Nanobody design against a bacterial dienelactone hydrolase domain-containing protein

The site on this bacterial dienelactone hydrolase domain-containing protein sets nonpolar helical side chains beside loops with exposed backbone and acidic groups. A binder has to cover the former without leaving buried polar atoms short of hydrogen-bond partners.

Target sequence: MLAADARIDPTRIAAQGHSRGGSAVLMAAVRAFADPIVGDLALAGVYAAYPWCGQQFLHPHVGGTVVRAIIGDRDEWCSVMAVQAQIRAMALTGADATIRVVPGAHHSFDRHEPVHPEPEARVSPNAPIEFLADDGSMIDPYTGVADPARTDLDQFRTAFRAGFAVVGAHLGGADDQPEVFRADMLDFHARALGR

Starting nanobody: EVQLVESGGGLVQPGGSLRLSCAASGFSIFLATIAWFRQAPGKEREGVSGIVTVLRYTYYADSVKGRFTISSDNAKNTVYLQMNSLRPEDTAVYYCARGPGIKVLDLEPENFPYWGKGTLVTVSS

A model of the two together, with the target as the first chain:
């Protein structure tokens, strides 16, 4: 993690990520993954924009890190329900973890480019969630056992065989959505850094 | 099917540099730990360097720290090992290995279920 640099005080850093980068910053907050690398050091906050949450955490403890996700209810790339579940699971461990759902917004609604189709996008927002054990191994949904050899390709094959793959999706922003995003983001960073 | 293909080995003079590549297929390196191991003739396979790709966390054996740099390119699904200031004792077959995302901080071979075939690096005058 970038916060492992001895010249950087991670209690003064809030990390942000979009889409798969959102998955990355959420994972960086999880103590099961962070503790082996940086001990008890923790980021002040993580802000996850429309994160992909198809992989969630066996132990979603985030310590003192403040967590916020934001996602549109029309996002076809990432599941609103999966994000709500992941954030709620973190909150139930005692964390300050919140989510904002932006009505009418699609994936990448923070950009000023208008909503447009990506007709060859391959997405599966309604596919079953899989869980990561503390060492990052995927828990096989049929056996219930963590399997270090299981990969994201195996997860995709499971979803495909069950009929969850969809071709085509939309992304972009509309109306004041980019401004809504910016205000929410800046407010979060101010709150997480003690301002 | 998971595959790891190393390239970039060769003969180099002491003090020279080489860049090894590990091209992965059948999984995304983003959600994995990729590590380099090496094995000199008559010796046990030893850990060299690793990267926890999603966190961009890198680690190195003491014998190579400061001389070797591990990096990744998610778009090419490829991990690199930049080897500088090479010494004769760096001569070995270098292997790329894939493990689960976090557990591989101690570079133990049993934590890595997938391996490449290796690429030979020879450091000799």

Structures and outcomes alike are computed, not measured, and rest on a prediction model's assessment of the interface. Numbering is sequential along each chain, not by an antibody scheme. Each variant is made from the baseline, the best design so far, and all mutations are in the binder.

The first variant combines L to M at position 55, P to W at position 100 and I to Y at position 102. The original residues touch target A28, S137/P148 and F33/D135, respectively. It comes out far behind in the prediction and cannot be placed reliably. Two larger CDR3 side chains may crowd the site.

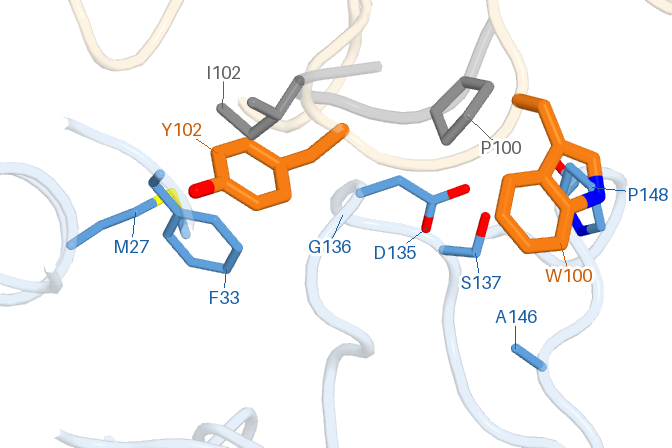
Binder I102Y and P100W overlaid on the earlier pose near target F33, D135 and P148, with old side chains gray, new ones orange and target residues blue. The close-ups each come from a single predicted structure, whose polar contacts are dashed; the description keeps to bonds found in a majority of the models.

P to G at position 100 removes the ring lying against target S137 and P148. Predicted affinity rises sharply, and this becomes the baseline. Glycine only grazes those residues, but binder I102 now reaches target M27 and L132, and its backbone hydrogen bond moves from target D135 to G136. A more flexible CDR3 probably settles better, outweighing losses such as binder R98's bond to target P148.

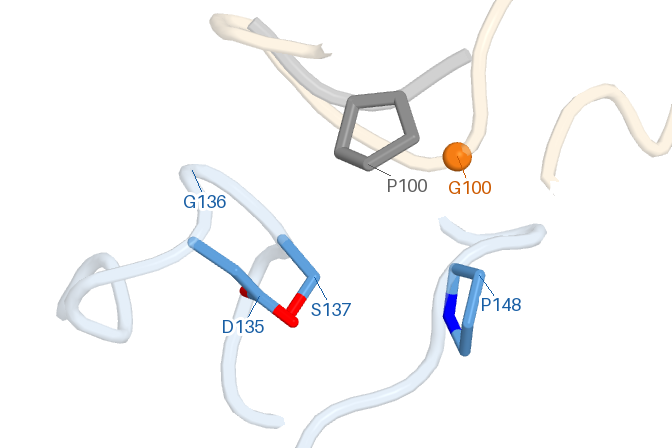
Binder P100G beside target G136, S137 and P148.

G to K at position 100 puts a side chain back at that light contact. The variant is far inferior by the score. Lysine does touch target P148, which suggests that glycine's smallness or backbone freedom matters more than direct contact here.

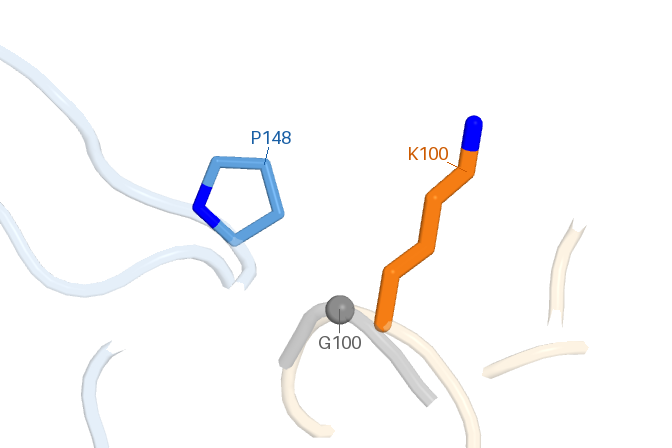
Binder G100K beside target P148.

Next come S to M at position 28, I to M at position 34 and G to S at position 99. The serine's backbone bonds to target D152, the isoleucine has no steady contact, and the glycine skims target P148. Predicted affinity falls steeply, leaving no dependable pose to show which mutation is responsible.

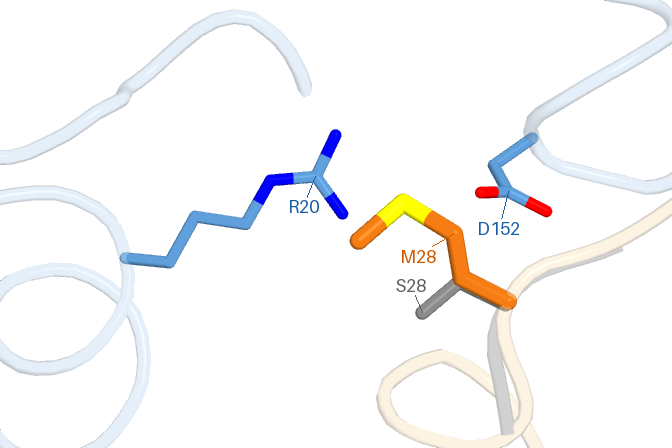
Binder S28M overlaid on the earlier pose near target R20 and D152.

F to Y at position 27 and R to Y at position 98 alter two contacts with target T151, while L to W at position 105 enlarges the residue against target P36 and I37. This variant lands far behind in the prediction. Its placement is uncertain, and added bulk is only a possible cause.

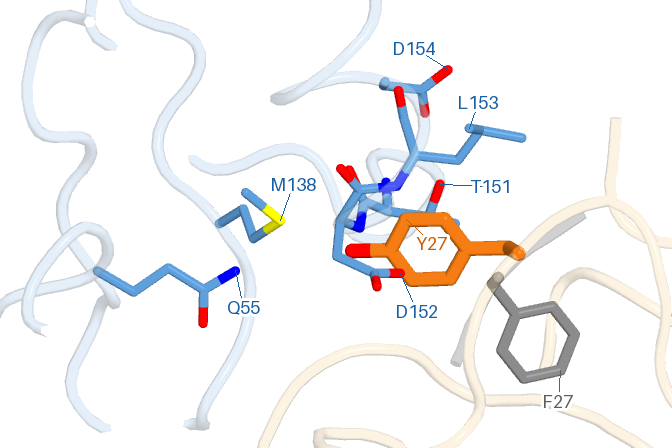
Binder F27Y overlaid on the earlier pose near target T151, D152 and L153.

S to K at position 28 and L to R at position 31 replace two partners of target D152, alongside G to F at position 101, which brushes target G136, S137 and P148. The result is greatly inferior by the score, with no trustworthy pose. Any attraction to the aspartate seems insufficient to offset three larger side chains.

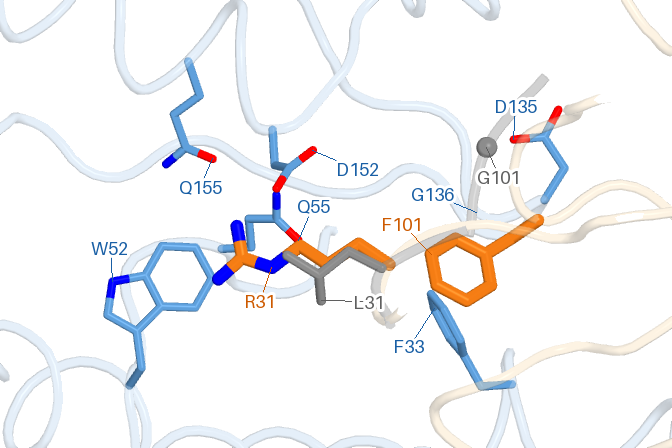
Binder L31R and G101F overlaid on the earlier pose near target F33, G136 and D152.

Alone, L to V at position 31 shortens the side chain resting on target D152. Predicted affinity falls heavily, and no clear binding arrangement emerges. Valine may lack the reach, or its branching near the backbone may disturb CDR1.

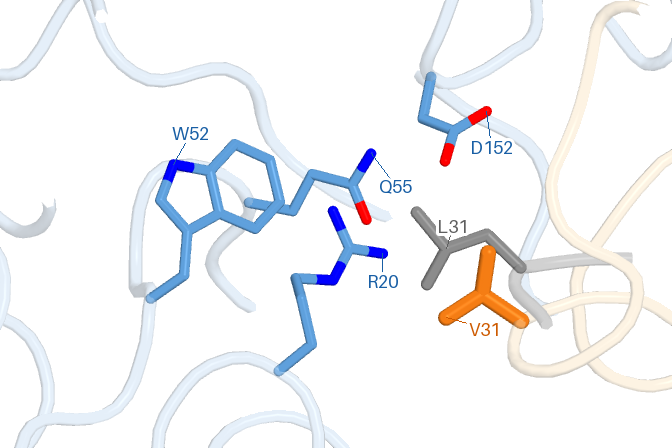
Binder L31V near target R20, W52, Q55 and D152.

Another variant joins I to M at position 34, I to L at position 102 and E to P at position 108. Only binder I102 has steady contacts, with target M27, L132 and G136. The combination comes out behind in the prediction. Leucine loses target M27 and L132, and its backbone bond returns to target D135. This apparently undoes the improved CDR3 seating, although the other mutations could contribute.

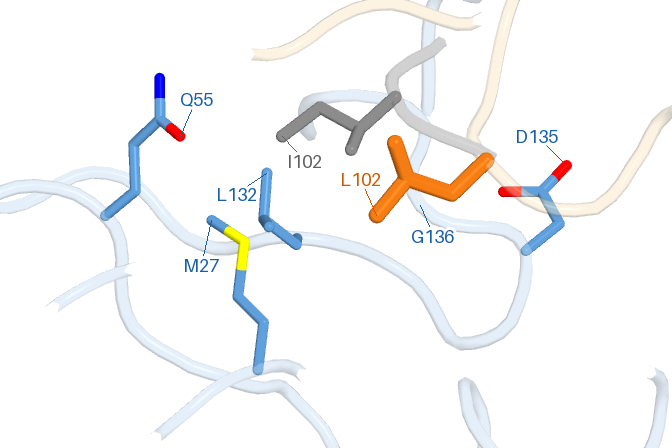
Binder I102L among target M27, L132, D135 and G136.

F to Y at position 27, V to F at position 54 and Y to I at position 57 change the contacts with target T151, A24/M27 and I37, respectively. By the score, the variant is far inferior, and its pose is unresolved. Phenylalanine might be too large against the target helix, but its effect is not isolated.

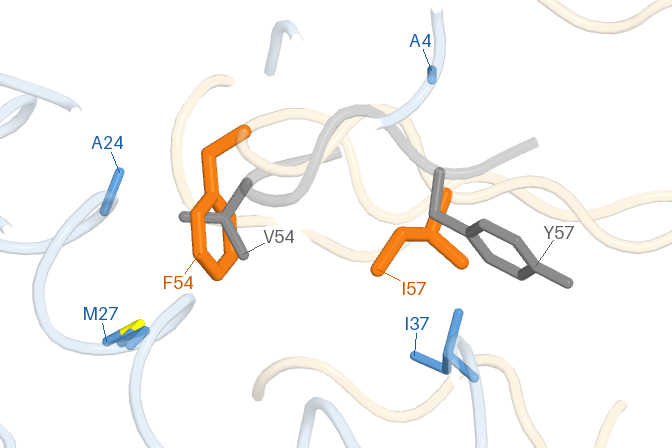
Binder V54F and Y57I near target A24, M27 and I37.

Y to R at position 57, G to L at position 100 and Y to F at position 114 affect residues meeting target I37, S137/P148 and A149, respectively. Predicted affinity falls a long way, with no reliable geometry. Losing the glycine is a plausible cause, given the results with proline and lysine, though both tyrosines may matter too.

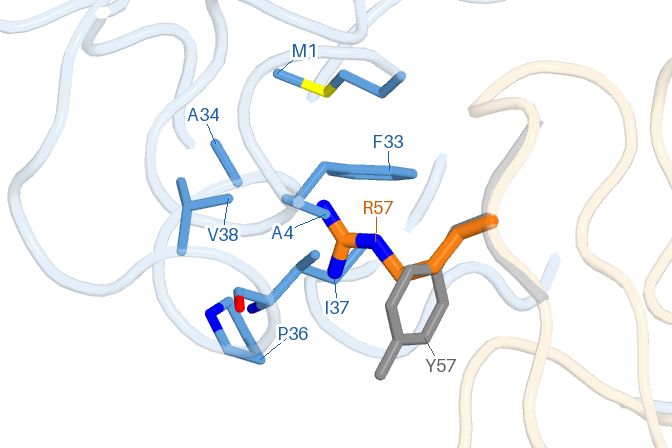
Binder Y57R overlaid on the earlier pose near target P36 and I37.

I to Y at position 102, now alone, replaces the side chain touching target M27 and L132. It comes out far behind in the prediction and finds no convincing placement. Either the ring's size or the cost of burying its hydroxyl could be responsible.

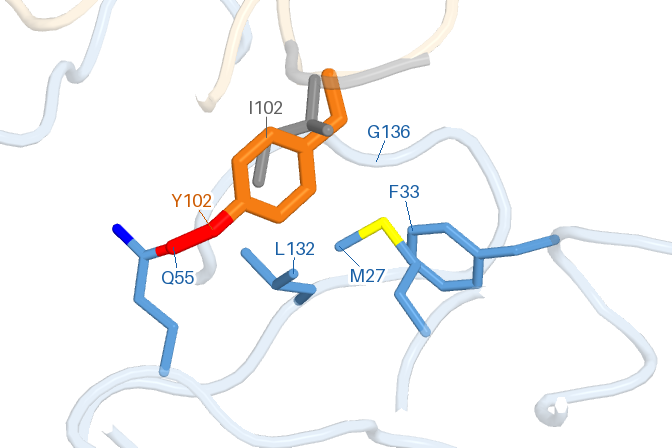
Binder I102Y among target M27, F33, L132 and G136.

The next variant combines G to V at position 26, S to K at position 28 and Y to I at position 57. The glycine lightly brushes target T151 and L153, the serine's backbone bonds to target D152, and the tyrosine rests on target I37. It is far inferior by the score, and its position on the target remains uncertain. The lysine and the isoleucine have each appeared in an earlier combination that fares poorly, so either may contribute, but neither is tested alone.

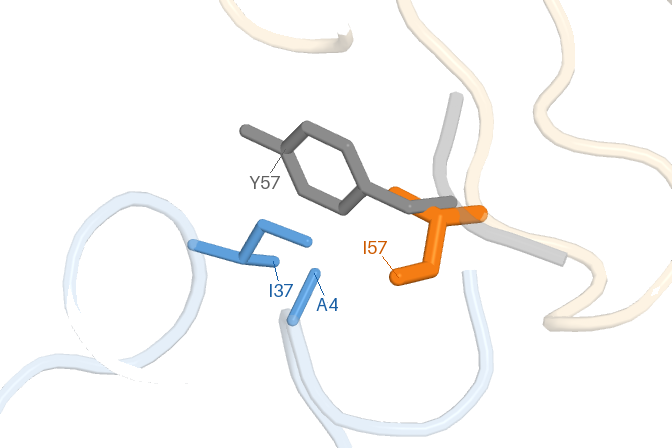
Binder Y57I near target A4 and I37.

L to M at position 31, I to F at position 102 and K to H at position 103 replace residues lying against target D152, M27/L132 and F33, respectively. Predicted affinity rises, and all three enter the baseline. Methionine reaches target M27, phenylalanine contacts target F33 and L132 while keeping the backbone bond to G136, and histidine both touches target F33 and bonds to its backbone. The credit cannot be divided, but since phenylalanine fits here, tyrosine's problem may be its hydroxyl.

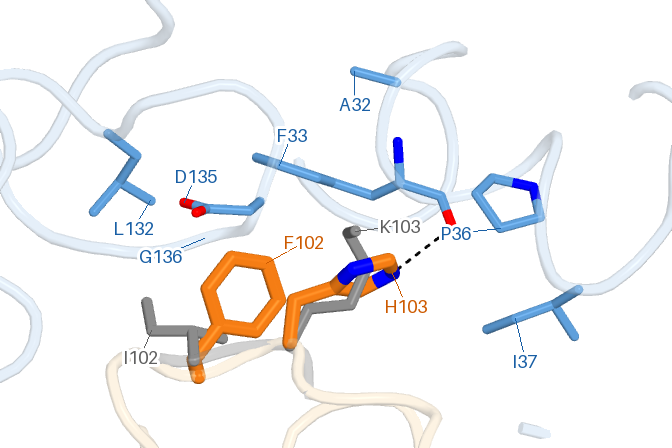
Binder I102F and K103H near target F33, L132 and G136.

S to T at position 28, I to V at position 29 and L to I at position 105 are conservative mutations. The serine bonds through its backbone to target D152, the isoleucine has no lasting contact, and the leucine covers target P36 and I37. Superior by the score, this variant becomes the baseline. Threonine keeps the backbone bond and adds a side-chain hydrogen bond and packing against target D152, which binder M31 now touches too. The other two positions show unchanged contacts, making threonine the likeliest, though unproven, contributor.

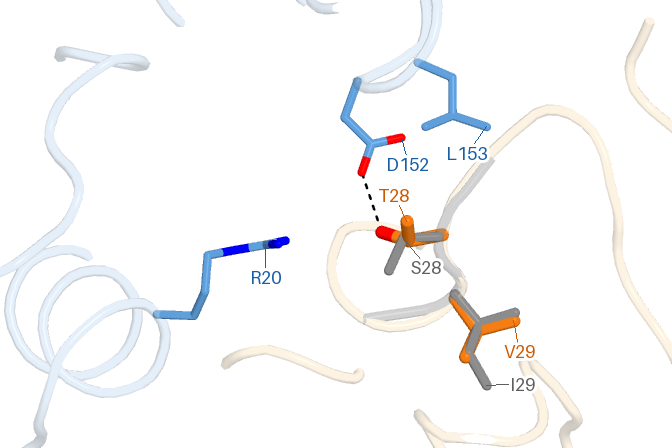
Binder S28T and I29V near target R20, D152 and L153.

G to R at position 26, G to V at position 101 and I to R at position 105 are tried together. Beforehand, these residues respectively bond to target T151, skim target G136, S137 and P148, and cover target P36 and I37. Predicted affinity falls sharply. Binder R26 reaches target L153 and binder V101 engages target L132 and G136, but binder R105 has no steady partner. Uncovering the nonpolar patch, along with packing lost at target M27 and D152, probably outweighs the gains.

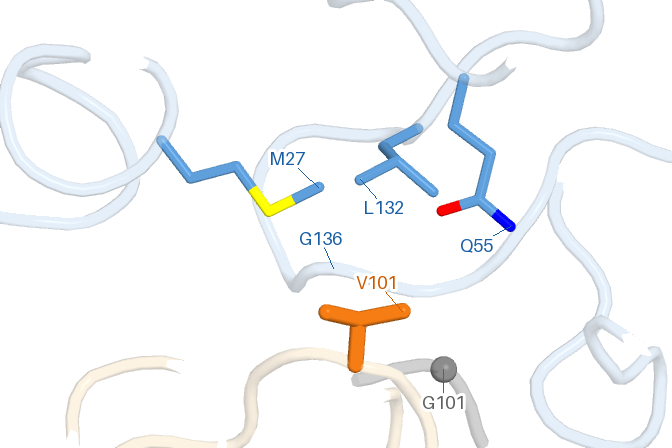
Binder G101V near target L132 and G136, with the old binder overlaid on the new pose.

G to Q at position 26 adds a side chain where the backbone bonds to target T151. The variant comes out about level in the prediction, so the baseline keeps glycine. Glutamine preserves that bond and adds one to target R157, perhaps worth little in competition with water.

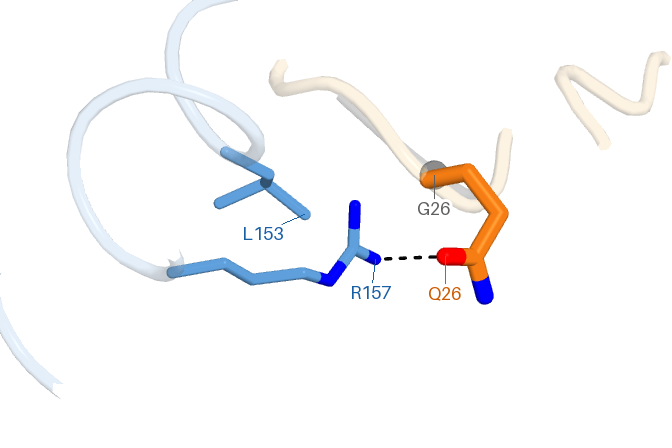
Binder G26Q near target L153 and R157.

F to M at position 102 replaces the ring against target F33, L132 and G136. The result is inferior by the score. Methionine holds target L132 and G136 and gains M27, but loses F33, while binder M31 loses its own contact with target M27. A rigid, nonpolar ring appears to fill this space better.

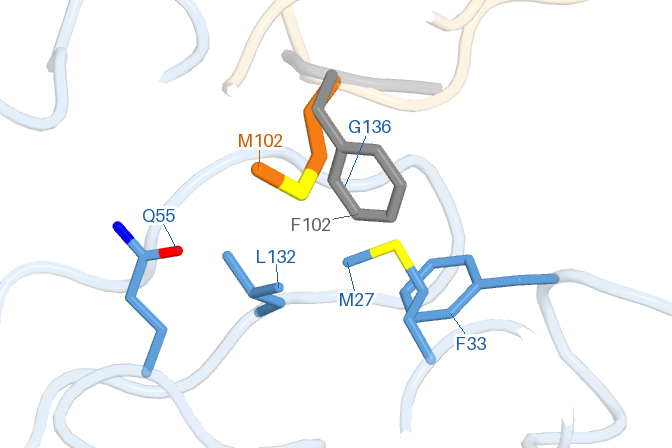
Binder F102M among target M27, F33, L132 and G136.

The best design overall carries T28, V29, M31, G100, F102, H103 and I105. It comes out far ahead of the start in the prediction, with a confidently modelled interface.

Final sequence: EVQLVESGGGLVQPGGSLRLSCAASGFTVFMATIAWFRQAPGKEREGVSGIVTVLRYTYYADSVKGRFTISSDNAKNTVYLQMNSLRPEDTAVYYCARGGGFHVIDLEPENFPYWGKGTLVTVSS

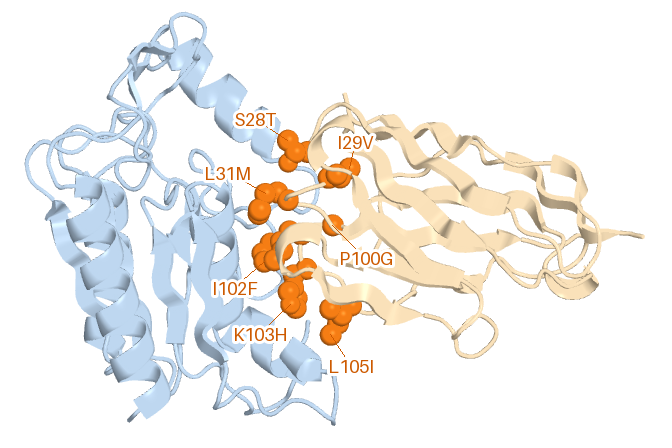
The final complex, with the target pale blue, the binder pale orange and side chains that differ from the start as orange spheres.

The predictions favor a CDR3 with glycine at position 100 and phenylalanine at 102, its ring against target F33 and L132 and its backbone bonded to target G136. Single mutations support both choices. With less certainty, because the mutations arrive in groups, the predictions favor threonine at 28 to bond with target D152, a long nonpolar residue at 31 to reach target M27, histidine at 103 beside target F33, and an aliphatic residue at 105 over target P36 and I37. Binder V54, L55 and Y57 cover the neighboring nonpolar helical surface, while binder F27 and F30 rest on target T151 and R20.

The clearest things to avoid are proline or lysine at binder position 100, valine at 31 and tyrosine at 102, where methionine carries a smaller predicted penalty. Long side chains at 28, replacements for tyrosine at 57, and bulky or charged residues at 105 appear only in combinations that fare poorly, so the predictions argue against them more tentatively.